User: An isoleucine juts from a helix of the target, a DUF2299 domain-containing protein from Thermoprotei, and the starting nanobody gathers around it.

Target sequence: MEEEYIDVHEGGREYWLQKIADHIKLRGFRYEAHGDNIRIILERGVTIDFGSEPEGLCFYSRVMLPSGDDHDEINDYISDMSIFIKIASIMPRPVSYVVDESMSDYKILNMKRCFKSFEEVINVIDRLYDHFSQEGRNTSE

Starting nanobody: QVQLQESGGGLVQAGGSLRLSCAASGSVDSNNLMGWYRQAPGKQREFVAISNVDQTIIAGSVKGRFTISRDNAKNTVYLQMNSLEPEDTAVYYCNVKDGDSQYWGQGTQVTVSA

Predicted structure:
């Protein structure tokens, strides 16, 4: 398989985002497309956004962490964190994350990872499919 | 059933170190998620650190001072706490998520004196 390199400076941005959208659709992800943004929608409302940056095609993932001490809230927090760390685990390199505490009712964990290789982006999308759709498929069969 | 055994808490002076451990007994999938949470008096329980077999995530407030690690063969997770501050005083809870099931430890008290 030939590796393709993303050129975000020569007007190829829309082309590469469309190729990503086509692959997301092929896999059967629930997704939204808004202008230059493509969003995969995972379980529990966790999302992965794809956008074009000078350093390449970037994905962004965020999870909201409730601030309450209710047992149900902390268990939901852990469920959301399990999705977040599963996303981080499929990346080819450790990802950085930022905790946003500007809201009083919740905290937001943000993850960003950029790729210059289209093949890497596709591999990440395929691994997302394997980890998230396989969980449901194994249970239902 | 999974049972959790936490240990390593106690009283320590500011600037000191403690190492918490949490051993999960019973049948636990190797792809489990283990982590540490803490609750200070009058505050909500908060995330400290989590780990699966591949990755760790640690709260920004303790990054650089706390380190999470695990011994996957023993289903044991550790929290190394260095440069402790009075604000770290809390009950520390271990959690193990195995599939859709979650298990909590009873908590271990960490008290940091000025």

How do the two meet?

Advisor: That residue is the target's Ile85, part of a largely hydrophobic helical face with Ile74, Ile78 and Met81. The binder covers this face with its CDR loops and framework. Numbering is sequential along each chain, not by an antibody scheme. All structures and outcomes here come from computation, not measurement.

User: What is the impact of N52D on binding strength?

Advisor: Predicted binding strength decreases. The binder's Asn52, in CDR2, rests against the target's Ile85 and hydrogen-bonds to Ser89. Aspartate yields no reliable model of the complex, perhaps because a charge is costly beside that hydrophobic side chain.

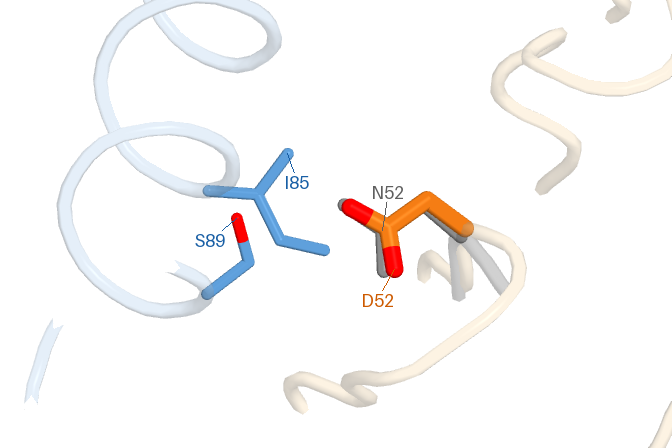
The N52D mutation near the target's Ile85 and Ser89, with the old side chain gray, the new one orange and target residues blue. In every panel, a dashed line is a polar contact in that particular model; the text counts only contacts that most of the models share.

User: Is K97Y harmful or helpful?

Advisor: Harmful, the prediction suggests. Lys97, in the binder's CDR3, lies along the target's Ile78, Ser79 and Ser82. The tyrosine design finds no dependable placement, so a rigid ring may not fit where a slender, flexible chain does.

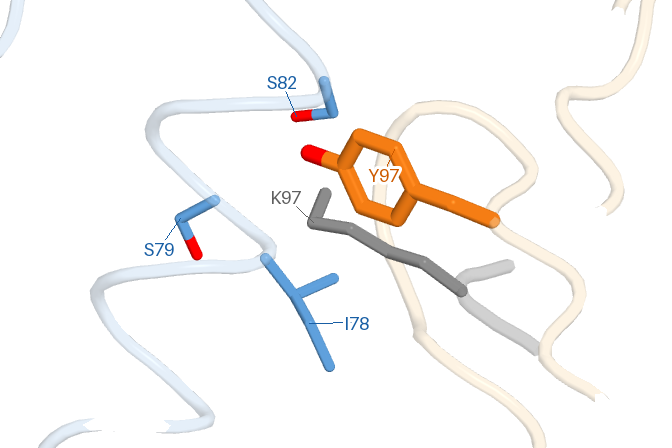
K97Y beside the target's Ile78, Ser79 and Ser82.

User: Do N52G and Q55E together leave the target bound more firmly?

Advisor: Yes, far more firmly in the model, and this design becomes the current lead. In CDR2, Gly52 gives up the asparagine's contacts. Gln55 lies against the target's Ile85, Ala88 and Ser89, whereas Glu55 keeps Ala88, forms a salt bridge with Arg93 and hydrogen-bonds to Tyr97.

The binder's framework shifts too: Tyr37 and Phe47 leave the target's Tyr77 for Pro66 and Leu65, and Arg45 gains a backbone hydrogen bond with the target's Gly68. Neither mutation can take sole credit.

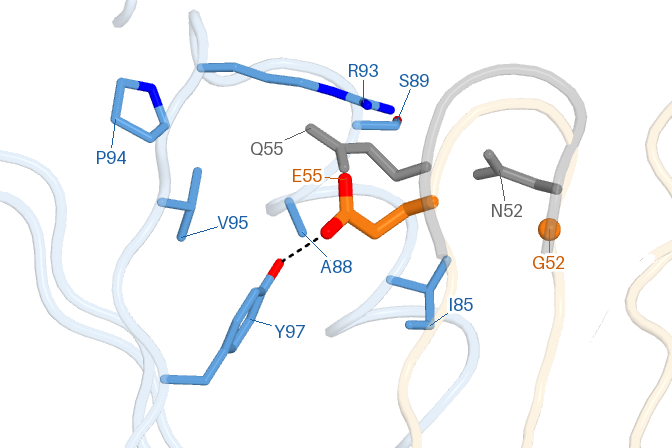
Q55E and N52G with the target's Ile85, Ala88, Ser89, Arg93 and Tyr97.

User: Should the E55Q variant bind worse than the current lead?

Advisor: Yes, it is expected to bind much worse. Restoring glutamine removes the charge that pairs with the target's Arg93, and no convincing complex emerges. N52G alone therefore does not deliver the gain, though this need not mean the salt bridge itself is required.

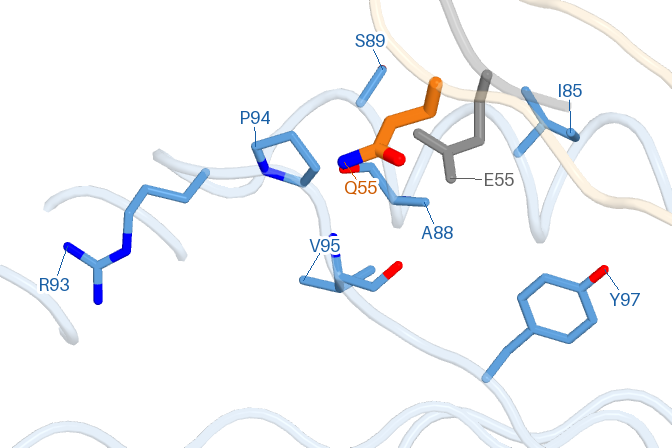
E55Q near the target's Ala88, Arg93 and Tyr97.

User: Would a Q102F variant lose grip on the target?

Advisor: No, its predicted grip tightens, making it the current lead. Gln102, in CDR3, hydrogen-bonds to the target's Ser79 and the backbone of Asn75. Phenylalanine sacrifices those bonds but still lies against Asn75 and Ile78, while the binder's Lys97 regains contact with the target's Ile78. A flat ring plausibly covers this partly hydrophobic spot better than an amide.

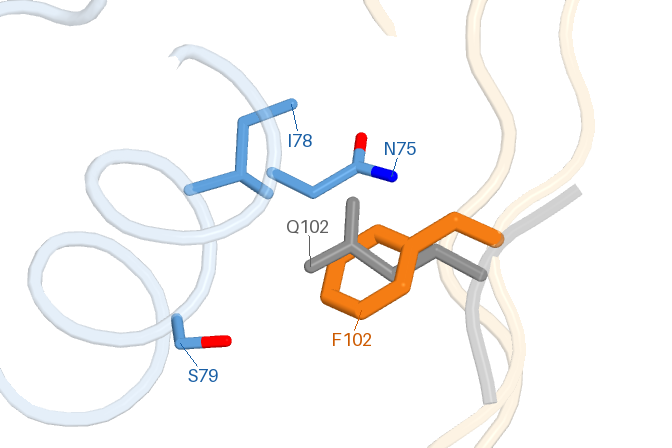
Q102F against the target's Asn75, Ile78 and Ser79.

User: How do D54P and F102W together affect binding strength?

Advisor: Computed binding strength falls sharply, and the binder has no trustworthy position on the target. Asp54, in CDR2, only grazes the target's Arg93, while the binder's Phe102 covers the target's Asn75 and Ile78. Proline could distort the loop, or tryptophan could be too large; the pair cannot tell us which.

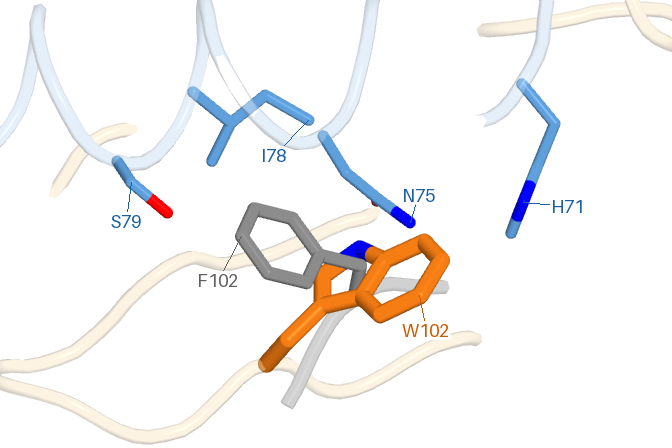
F102W with the target's His71, Asn75, Ile78 and Ser79.

User: Does F102L help or harm?

Advisor: It does considerable harm, according to the prediction. Leucine touches the same target residues as phenylalanine, Asn75 and Ile78. However, the binder's Arg45 loses its hydrogen bond to the target's His71, and the binder's Lys97 slips off the target's Ile78. Hydrophobicity alone seems insufficient, and the ring's shape may help seat the surrounding interface.

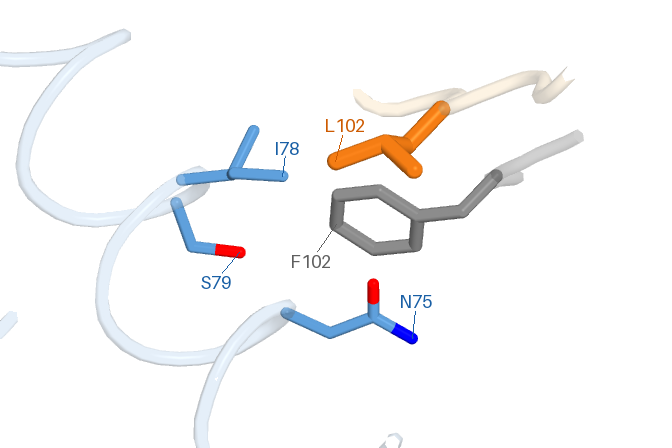
F102L beside the target's Asn75, Ile78 and Ser79.

User: With L33N and N95H, is the target held more firmly than by the current lead?

Advisor: No, far less firmly, as modelled. Leu33, in CDR1, nestles against the target's Ser82 and Ile85; asparagine hydrogen-bonds to Ser82 but abandons Ile85. In CDR3, Asn95 merely brushes the target's Asn75 and Ile78, while histidine presses on Ile78. The binder's Phe47 also loses a backbone hydrogen bond with the target's Pro66. Uncovering Ile85 or crowding Ile78 could each be responsible.

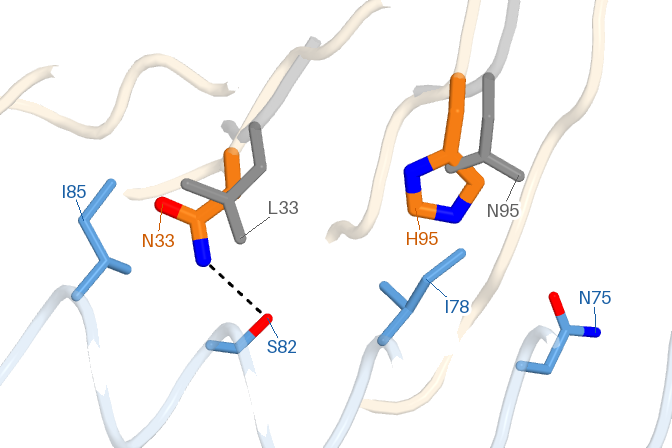
L33N and N95H along the target's Asn75, Ile78, Ser82 and Ile85.

User: Should N95G bind worse than the current lead?

Advisor: Yes, worse in the prediction. Glycine makes no lasting contact, but the asparagine hardly reaches the target's Asn75 and Ile78 anyway, so contacts explain little. Added flexibility at the base of CDR3 is one possibility.

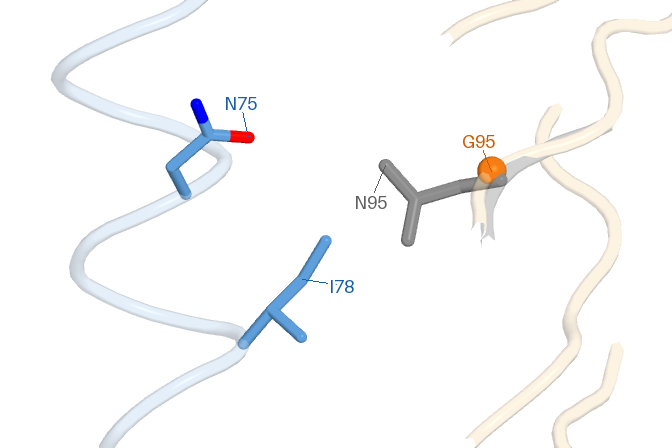
N95G near the target's Asn75 and Ile78.

User: Would I57L with F102I loosen the binder's grip?

Advisor: Yes, the modelled grip loosens. Ile57, in CDR2, touches the target's Ile85 and Leu109, and leucine adds Met81, Phe84 and Tyr97. The binder's Ile102 still meets the target's Asn75 and Ile78. Broader contact does not ensure a better design; losing the ring may be the cost, but the mutations are not separated.

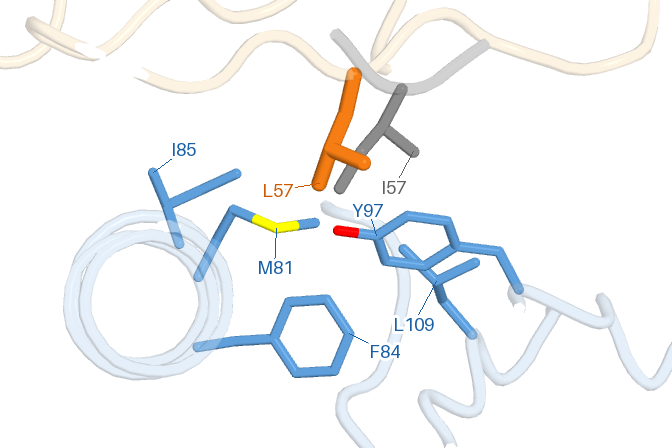
I57L among the target's Met81, Phe84, Ile85, Tyr97 and Leu109.

User: What do L33G and I50L do to binding strength?

Advisor: Predicted strength drops steeply, with no credible bound arrangement. The binder's Leu33 covers the target's Ser82 and Ile85, and Ile50, in CDR2, covers the target's Met81 and Ile85. Removing one side chain and reshaping the other probably disrupts the hydrophobic cluster around Ile85.

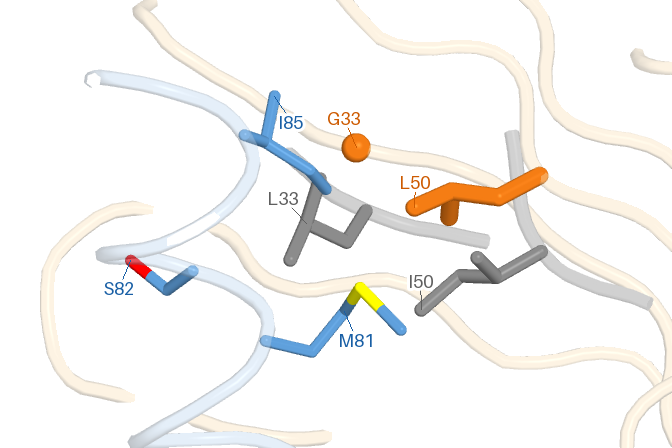
I50L and L33G by the target's Met81, Ser82 and Ile85.

User: Is K97R combined with F102I helpful or harmful?

Advisor: Very harmful, the model indicates. Arginine trades the lysine's contact with the target's Ile78 for hydrogen bonds to Ser79 and Ser82, while the isoleucine stays on Asn75 and Ile78. Farther away, the binder's Glu55 and Ile57 lose the target's Arg93 and Leu109, respectively. The new polar bonds may come with a poorer overall fit, though either mutation could cause that.

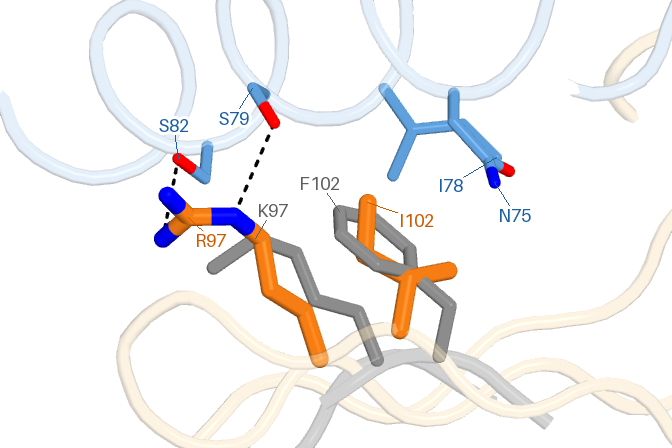
K97R and F102I with the target's Asn75, Ile78, Ser79 and Ser82.

User: Do L33V and F102I bind the target more firmly than the current lead?

Advisor: No, much less firmly by prediction. Valine, shorter than leucine, loses the target's Ser82 and scarcely reaches Ile85. Isoleucine again keeps the ring's partners, Asn75 and Ile78. The binder may need leucine's reach at position 33, but F102I clouds that inference.

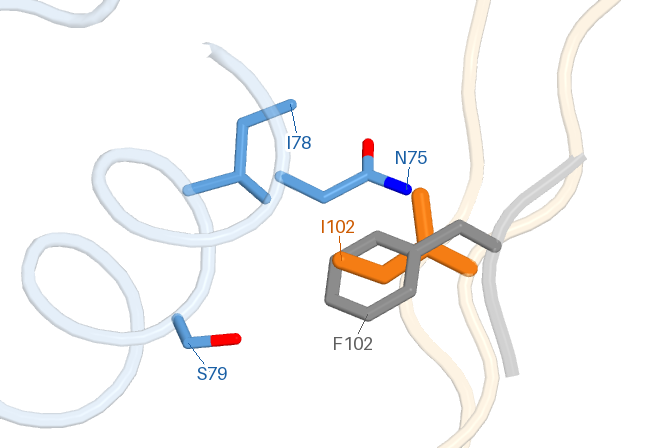
F102I against the target's Asn75, Ile78 and Ser79.

User: Should I50F bind worse than the current lead?

Advisor: Yes, the computed binding is weaker. Phenylalanine keeps the target's Met81 and Ile85 and adds Ile78, but the binder's Leu33 loses the target's Ile85. The bulkier ring seems to gain contact at a neighbor's expense.

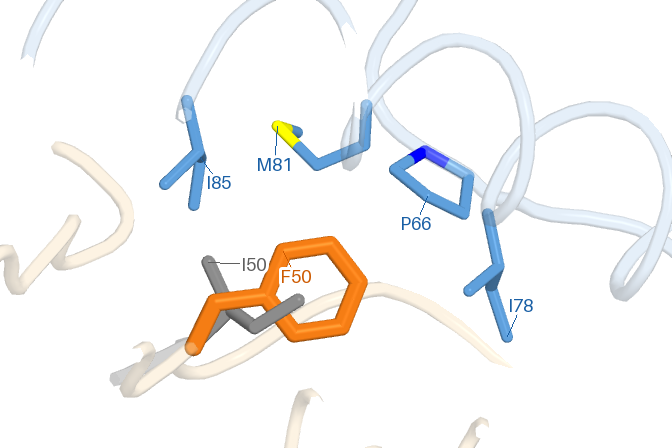
I50F among the target's Pro66, Ile78, Met81 and Ile85.

User: Would the E55G variant lose its grip?

Advisor: No, its predicted grip stays about the same, and the current lead is retained. Glycine only skims the target's Ile85, forfeiting the salt bridge to Arg93 and the hydrogen bond to Tyr97. The binder's Asp54 and Ile57 pick up the target's Ser89 and Met81, while the binder's Leu33 and Lys97 each lose a contact. The salt bridge thus appears dispensable here, and the contacts do not explain why glycine is tolerated when glutamine, in the earlier lead, is not.

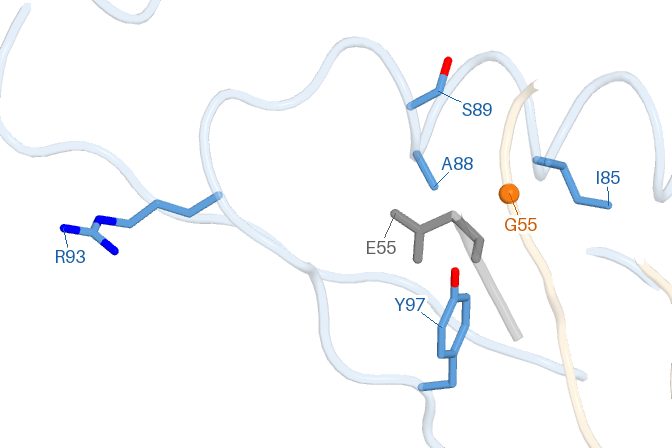
E55G near the target's Ile85, Ala88, Arg93 and Tyr97.

User: Which design comes out best overall?

Advisor: The one carrying N52G, Q55E and Q102F. It is predicted to bind far better than the starting nanobody, although its modelled interface is only moderately confident.

Final sequence: QVQLQESGGGLVQAGGSLRLSCAASGSVDSNNLMGWYRQAPGKQREFVAISGVDETIIAGSVKGRFTISRDNAKNTVYLQMNSLEPEDTAVYYCNVKDGDSFYWGQGTQVTVSA

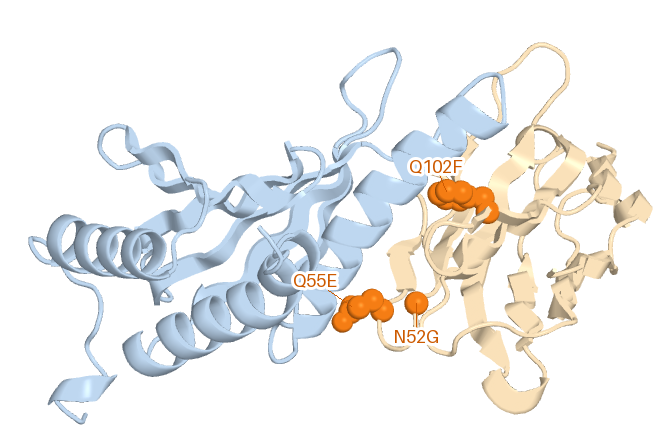
The whole final complex, with the target pale blue, the binder pale orange and the side chains that differ from the start as orange spheres.

User: What does this target want from a binder?

Advisor: The predictions favor close-fitting hydrophobic cover for its helix. Around the target's Ile85, that means the binder's Leu33, Ile50 and Ile57. Over the target's Ile78, it means phenylalanine at binder position 102, a slender lysine at 97 and asparagine retained at 95. In CDR2, they favor Gly52 paired with Glu55, though glycine at 55 does about as well.

The binder's framework supplies the rest, unvaried in these designs: Tyr37 and Trp104 cover the target's Ile74 and Ile78, Gln44, Arg45 and Phe47 engage the loop from Leu65 to Asp69, and Glu46 pairs with the target's Lys107.

On the binder, the predictions disfavor aspartate at 52, glutamine at 55 alongside Gly52, rings at 50 or 97, glycine at 95 and leucine at 102. Smaller or polar residues at 33 and isoleucine or tryptophan at 102 also look unpromising, but appear only in combinations. Overall, they favor side chains that fit without unseating their neighbors over those that simply add contacts.